# Reshaping a nanobody against an AraC family regulator

Our target was an AraC family transcriptional regulator from Caballeronia insecticola.

Target sequence: MASFTTFTQRPSINDMRLSIFALDGVFDTGLTALLDTFATANELAALQGFDAAPVEVNLVGVRRRVRTALGFSAMVEPLSAVRQPDWVVVPARHAN

Starting nanobody, numbered sequentially like the target: EVQLVESGGGLVQAGGSLRLSCVASGIMIDDHLMAWYRQPPGNERDWVATIIEDYTDYADSVKGRFTVSRDNAKNTLYLQMNSLEPEDTATYYCWDYFYYIWGQGTLVTVSS

Predicted starting complex, target first:
């Protein structure tokens, strides 16, 4: 079962903050595609000399680790340990 | 103004039950990522339970005894606490991650 949830939309004076909220069973491809996409976008912006601040991406969860659908473990930040996000994305997961 | 207000705490004997409520005002909590935390006396705030849409998860120490749920019509988050133990004594806080807002807490005391 896949789920997506509401984005938080507030003006940010300094930078754009994205939280990727990972639940146990998260599909590896979905998680890594999101991580790679924003990392690549930030790198390309820097290479092109744009003055915009990079997107701050936080991988967050309920515990300190999350187990992916394929069985990998990833370290995550507790929800309360990161700054208030501008956007929250919940990648799809294996519901069973 | 956005507020979360917890209620339902109190004194209960070990083995008893309580239901905590967290009423939201100024926002709609439909399908928000929300959580319950607790702070035992003299200790740090610990995670208890999380809910987003229909997904729930629990700290190992409360799994099977506590149930988090949400009533969107009443804009209220609940924590049903069964089989309470003295180590469950704490101030319980409601948290909405999307708005990054905490309630002021409700005290639960479990006596032996």
């Amino acid at each position: 079962m896949a789920s997506f949830t509401t984005f938080t939309q507030r003006p940010s004076i300094n930078d754009m903050r994205l939280s990727i909220f990972a639940l146990d069973g998260v599909f590896d491809t979905g998680l890594t595609a999101l991580l790679d996409t924003f990392a690549t976008a930030n790198e390309l912006a820097a290479l092109q000399g744009f003055d915009a601040a990079p997107v701050e991406v936080n991988l967050v969860g309920v515990r300190r680790r999350v187990r992916t659908a394929l069985g990998f473990s990833a370290m995550v930040e507790p929800l309360s340990a990161v700054r208030q996000p501008d956007w929250v994305v919940v990648p799809a997961r294996h519901a069973n | 103004e956005v507020q979360l207000v917890e209620s339902g705490g109190g004194l209960v004997q070990a083995g008893g039950s309580l239901r905590l409520s967290c009423v939201a005002s100024g926002i709609m909590i439909d399908d928000h990522l929300m959580a319950w935390y607790r702070q035992p006396p003299g200790n740090e705030r610990d995670w208890v339970a999380t809910i987003i849409e229909d997904y729930t998860d629990y700290a190992d120490s409360v799994k099977g005894r506590f149930t988090v749920s949400r009533d969107n019509a009443k804009n209220t988050l609940y924590l049903q606490m069964n089989s309470l133990e003295p180590e469950d004594t704490a101030t319980y806080y409601c948290w909405d991650y999307f708005y990054y807002i905490w309630g002021q807490g409700t005290l639960v005391t479990v006596s032996s």

Every structure and outcome here reflected a computational prediction of the interface, not a laboratory measurement.

## 1. E53D, Y55E, Y97H and Y100G

Compared with the starting design, our first incumbent, the candidate carrying E53D, Y55E, Y97H and Y100G showed a large loss of predicted affinity. It could not be placed reliably, so we had only the old contacts to go on. Binder Y97 had hydrogen-bonded to target S19 amid L79, V82, P85 and V88, and the tyrosines at 55 and 100 had also engaged the target. Losing those rings probably hurt, although no substitution could be blamed individually.

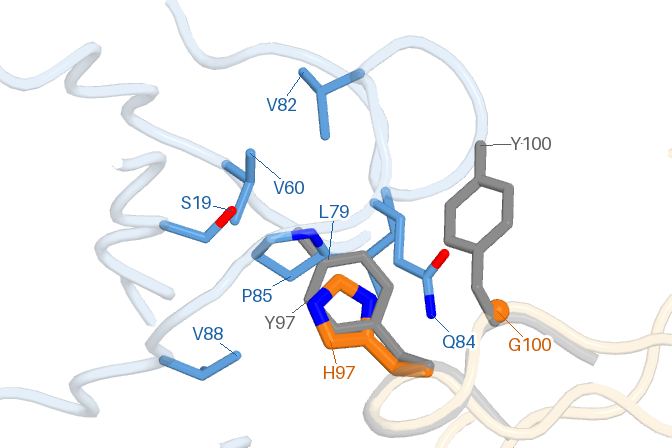
Y97H and Y100G, overlaid on the earlier pose near target S19, V82 and Q84, with old side chains gray, new ones orange and target residues blue. Here and below, any dashes link polar atoms that lie close in one sampled model; a bond that most other predictions lack is treated as absent in the text.

## 2. Y100W

In the starting binder, Y100W boosted predicted binding. This CDR3 tyrosine had rested against target Q84 and hydrogen-bonded to the backbone of V82. Tryptophan gave up that bond but spread across the target loop from V82 through P85, and its broader surface apparently more than compensated. This candidate became the incumbent.

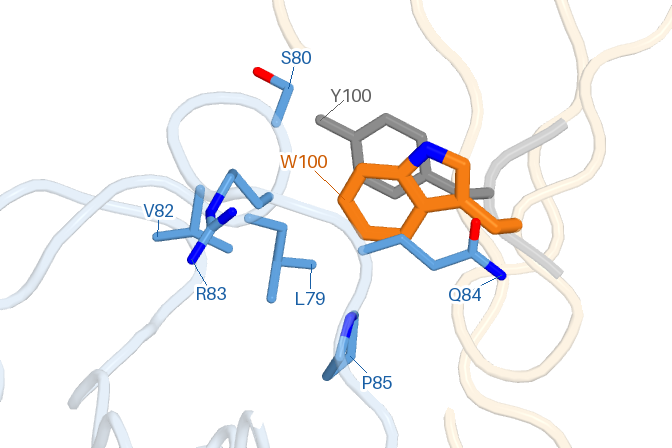
Y100W beside target V82, R83, Q84 and P85.

## 3. D57N

The thing to know about D57N was that it weakened the modelled interaction. In CDR2, aspartate had formed a salt bridge with target R63. Asparagine still hydrogen-bonded to that arginine and touched target V62. Since the two side chains were nearly the same size, the missing negative charge was the likely cause. D57 stayed.

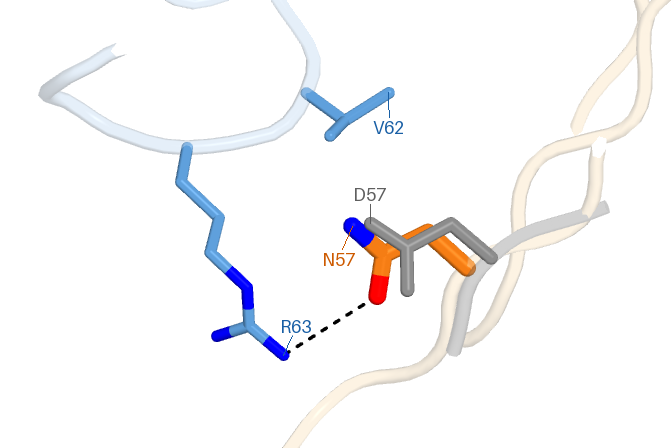
D57N beside target V62 and R63.

## 4. I52Y, Y55F and F98L

Introduced into the incumbent, I52Y, Y55F and F98L produced essentially no net change in predicted binding. In CDR2, Y52 still met target F21 and V90, while F55 kept target L23 and traded R93 for V62. In CDR3, L98 held target V88 and added F7. Nonpolar contact seemed broadly preserved, and the incumbent remained.

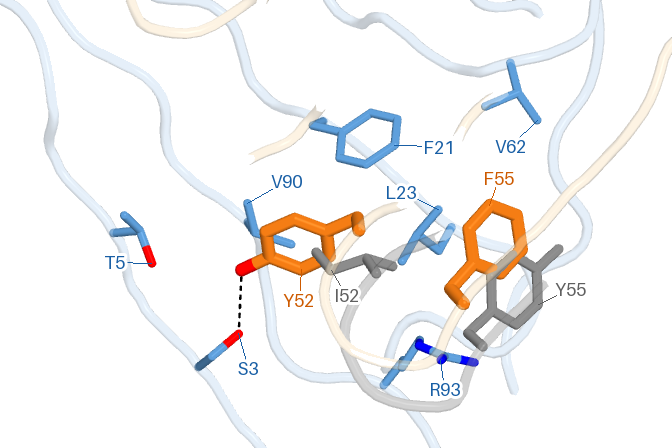
I52Y and Y55F near target F21, L23, V62, V90 and R93.

## 5. Y55E

As for Y55E alone, the binder ended up with worse predicted binding. Tyrosine had lain against target L23 and R93. Glutamate formed a salt bridge with the arginine but let go of the leucine, suggesting that the charge pair did not repay the lost packing. The candidate was set aside.

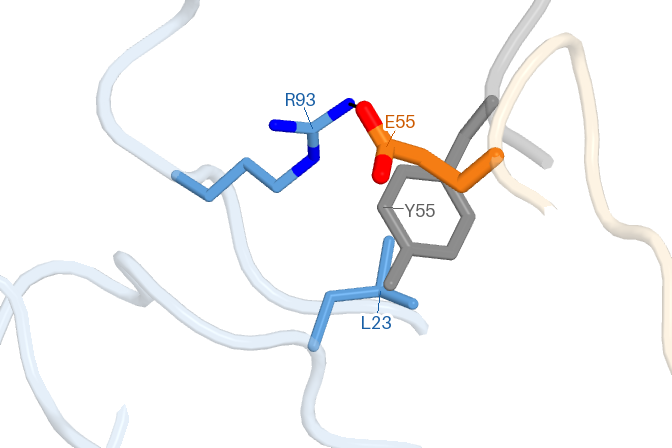
Y55E beside target L23 and R93.

## 6. Y55E, D57E and F98N

The prediction for Y55E, D57E and F98N together read affinity-enhancing. E57, one carbon longer than aspartate, formed salt bridges with both target R63 and R93 and reached L23. This time E55 also touched target L23 while pairing with R93. In CDR3, N98 exchanged contact with target V88 for a backbone hydrogen bond to Q84, and binder W100 picked up target S80.

So a substitution that had hurt alone appeared in a favorable combination. The reach of E57 offered a plausible reason, but it was never tested separately. All three went into the new incumbent.

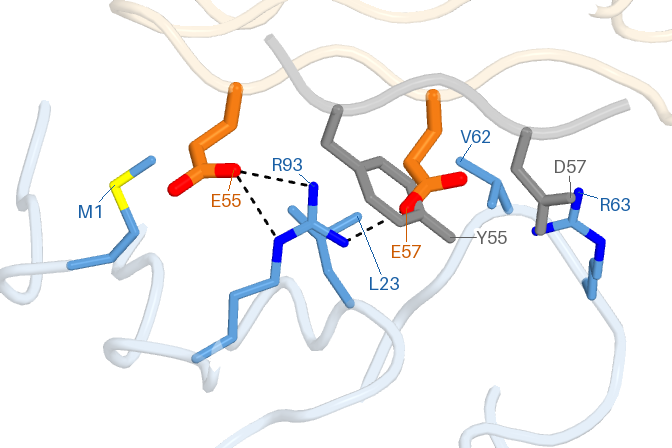
D57E and Y55E near target L23, V62, R63 and R93.

## 7. A35V

Compared with the incumbent, the binder carrying A35V showed little change in predicted affinity. This CDR1 alanine had made no lasting contact, and valine only grazed target L79, while binder W100 lost target S80. The position seemed peripheral, and alanine stayed.

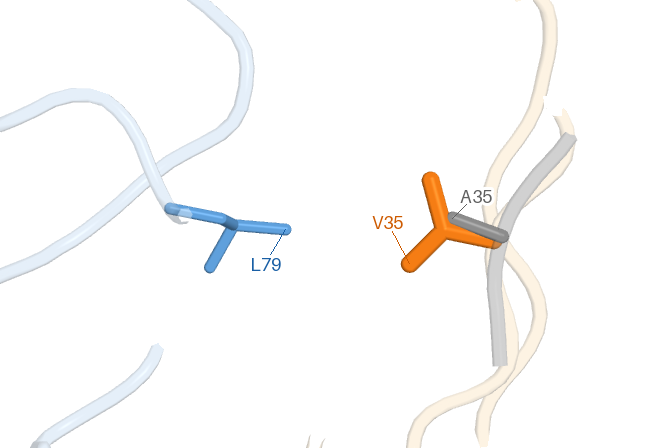
A35V beside target L79.

## 8. T50S, T56L, Y58F and Y99V

In this binder, T50S, T56L, Y58F and Y99V sharply reduced predicted binding. In CDR2, T50 had sat against target F21 and V62, whereas serine, lacking its methyl group, merely skimmed V62 and L79. Binder F58 preserved the backbone hydrogen bond to target R63, and positions 56 and 99 had been marginal anyway.

Elsewhere, binder D60 lost its salt bridge to target R63, and N98 its bond to target Q84. The damage may therefore have been spread across the interface. Nothing was kept.

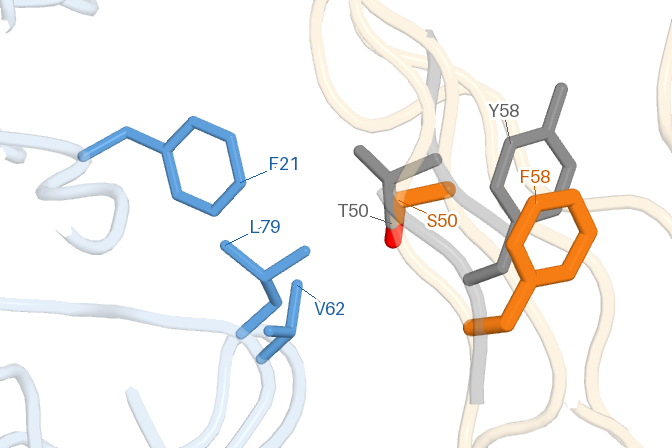
T50S and Y58F near target F21, V62 and L79.

## 9. I52L

The thing to know about I52L was that it greatly weakened the computed interaction. Isoleucine had touched target F4, F21 and V90, but its isomer retained only V90, and binder N98 lost its bond to target Q84. Recall that tyrosine, tolerated here in candidate 4, had still met target F21. Reaching that ring may have been what mattered. I52 stayed.

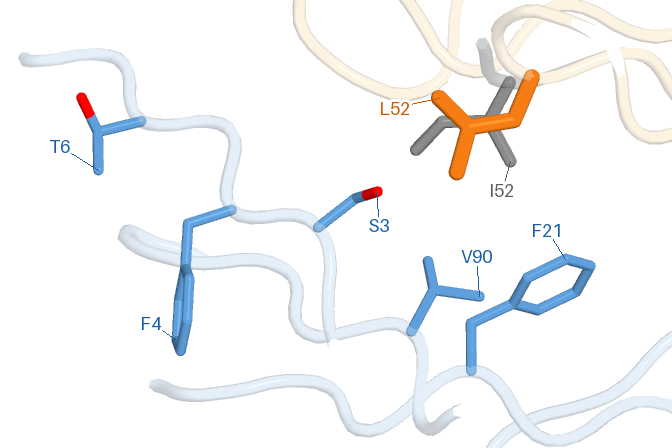
I52L near target F4, F21 and V90.

## 10. W100G

Introduced into the incumbent, W100G produced a large loss in predicted binding. Tryptophan had covered target S80 and V82 through P85, while glycine scarcely reached Q84. Binder T50 also lost target V62, and N98 its backbone bond. Removing the ring probably cost both packing and support for CDR3, and W100 was retained.

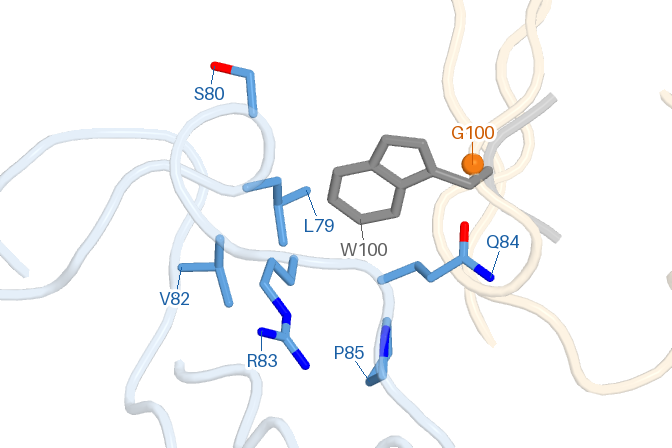
W100G beside target S80 and V82 through P85.

## 11. D31Y, T56I, N98F and W100N

As for D31Y, T56I, N98F and W100N, the candidate was predicted to bind far worse. No dependable arrangement emerged, leaving its contacts unknown. Binder D31 and T56 had only brushed the target, so suspicion fell on CDR3, especially the lost tryptophan, given the glycine result. The incumbent stood.

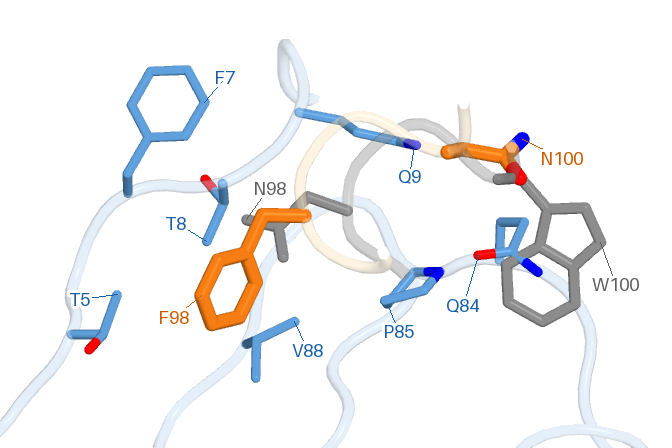
W100N and N98F near target F7, Q84, P85 and V88.

## 12. H32N, L33Y, E57R and N98Q

The computed verdict on H32N, L33Y, E57R and N98Q was strongly affinity-reducing, with the binder's placement again uncertain. Arginine put a positive charge where glutamate had paired with target R63 and R93, making repulsion plausible. In CDR1, tyrosine might also have crowded the spot where L33 had met target F21 and L79. Neither idea was isolated, and the candidate was dropped.

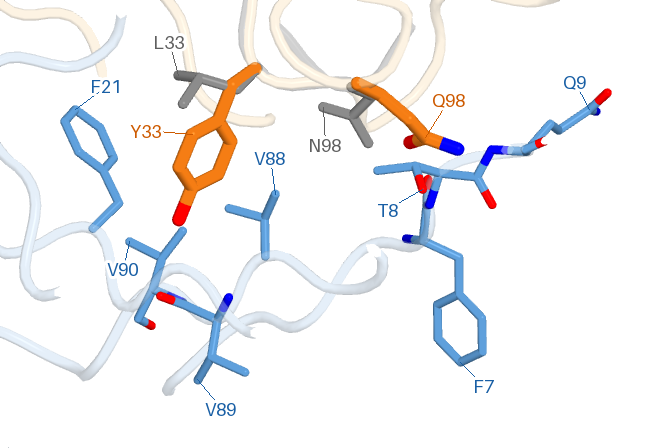
L33Y and N98Q, overlaid on the earlier pose near target F7, Q9, F21 and V88.

## 13. E55Y, E57Y, A59S and W100Y

Against the incumbent, the binder carrying E55Y, E57Y, A59S and W100Y showed a steep loss of predicted affinity and no trustworthy binding geometry. Gone were the glutamates facing target R63 and R93, along with the broad ring at 100. The starting design had accommodated tyrosines at 55 and 100, so losing the acid at 57 was a reasonable suspect. None of these substitutions survived.

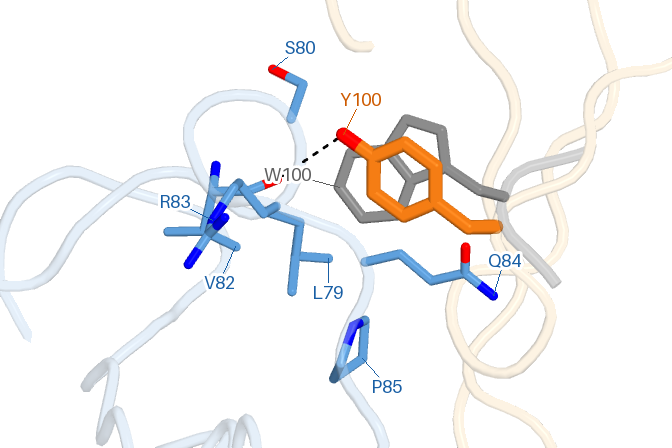
W100Y beside target S80 and V82 through P85.

## 14. A35V, T50V, T56S and Y99Q

In this binder, A35V, T50V, T56S and Y99Q boosted predicted binding. V50 kept threonine's contacts with target F21 and V62 while replacing a hydroxyl with a methyl, perhaps a better match for those nonpolar partners. Q99 made a backbone hydrogen bond to target Q84, which tyrosine had only grazed. Binder V35 and S56 sat at the fringe.

Framework W47 also gained a hydrogen bond to the backbone of target V62, and binder E55 settled against target R93, though W100 lost target S80. Credit belonged to the combination, which became the incumbent.

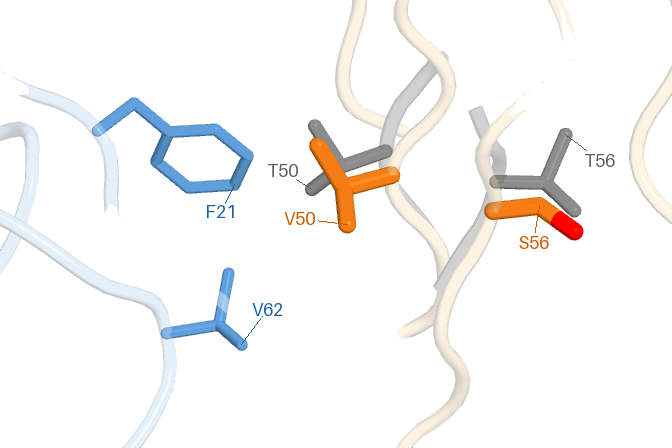
T50V and T56S with target F21 and V62.

## 15. E53D, Y58N and Y97T

The thing to know about E53D, Y58N and Y97T was that they severely weakened the modelled interaction, leaving no reliable complex to inspect. Binder E53 had lacked a stable partner, and Y58 had made a backbone hydrogen bond to target R63. The likeliest cost was at 97, where threonine seemed too short to span target S19, L79, P85 and V88. The incumbent held.

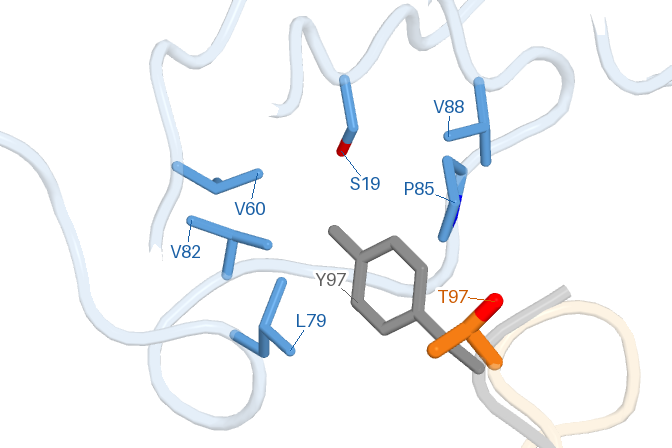
Y97T, overlaid on the earlier pose near target S19, L79, P85 and V88.

## 16. Y97D

Introduced alone into the incumbent, Y97D produced a large loss in predicted binding. Aspartate surrendered the hydrogen bond to target S19 and the surrounding packing, keeping only a faint touch on V88. The binder shifted, with its L33 leaving target L79 and its V50 leaving target F21. A short, charged side chain apparently suited this largely nonpolar patch poorly, and Y97 stayed.

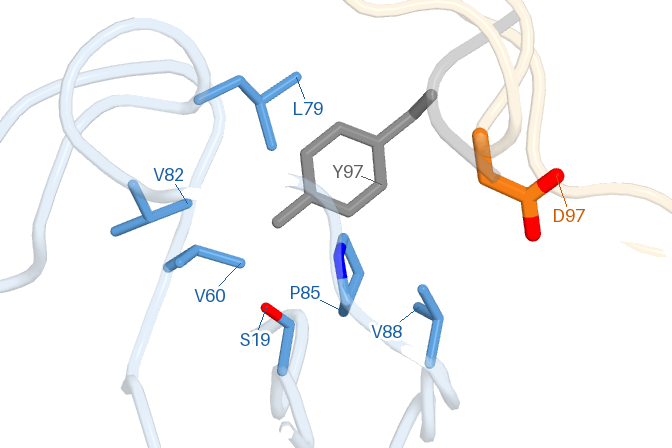
Y97D near target S19, L79, P85 and V88.

## What the predictions favored

Candidate 14 was the best overall, with far better predicted binding than the start. It carried A35V, T50V, Y55E, T56S, D57E, F98N, Y99Q and Y100W.

Final sequence: EVQLVESGGGLVQAGGSLRLSCVASGIMIDDHLMVWYRQPPGNERDWVAVIIEDESEYADSVKGRFTVSRDNAKNTLYLQMNSLEPEDTATYYCWDYNQWIWGQGTLVTVSS

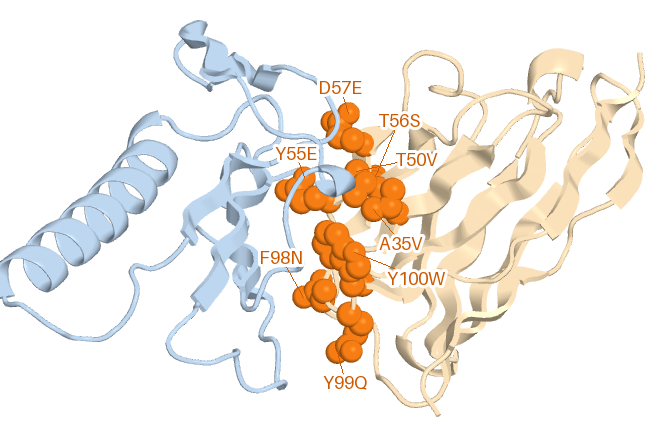
The final complex, with the target pale blue, the binder pale orange and side chains differing from the start as orange spheres.

So what did this target want? In CDR3, the predictions favored large aromatics: tyrosine at 97 for target S19 and its nonpolar neighbors, and tryptophan at 100 across target R83 to P85. Binder N98 and Q99 added backbone hydrogen bonds to target Q84, though both arrived only in combinations.

Around target F21, they favored well-fitted hydrophobic side chains, namely binder L33, V50 and I52. Facing target R63 and R93, they favored acids, most clearly at binder 57, with D60 alongside and E55 favored only in company with E57 and N98.

The changes to avoid, by these predictions, were shrinking the aromatics at 97 or 100, removing the negative charge at 57, and treating leucine as interchangeable with isoleucine at 52.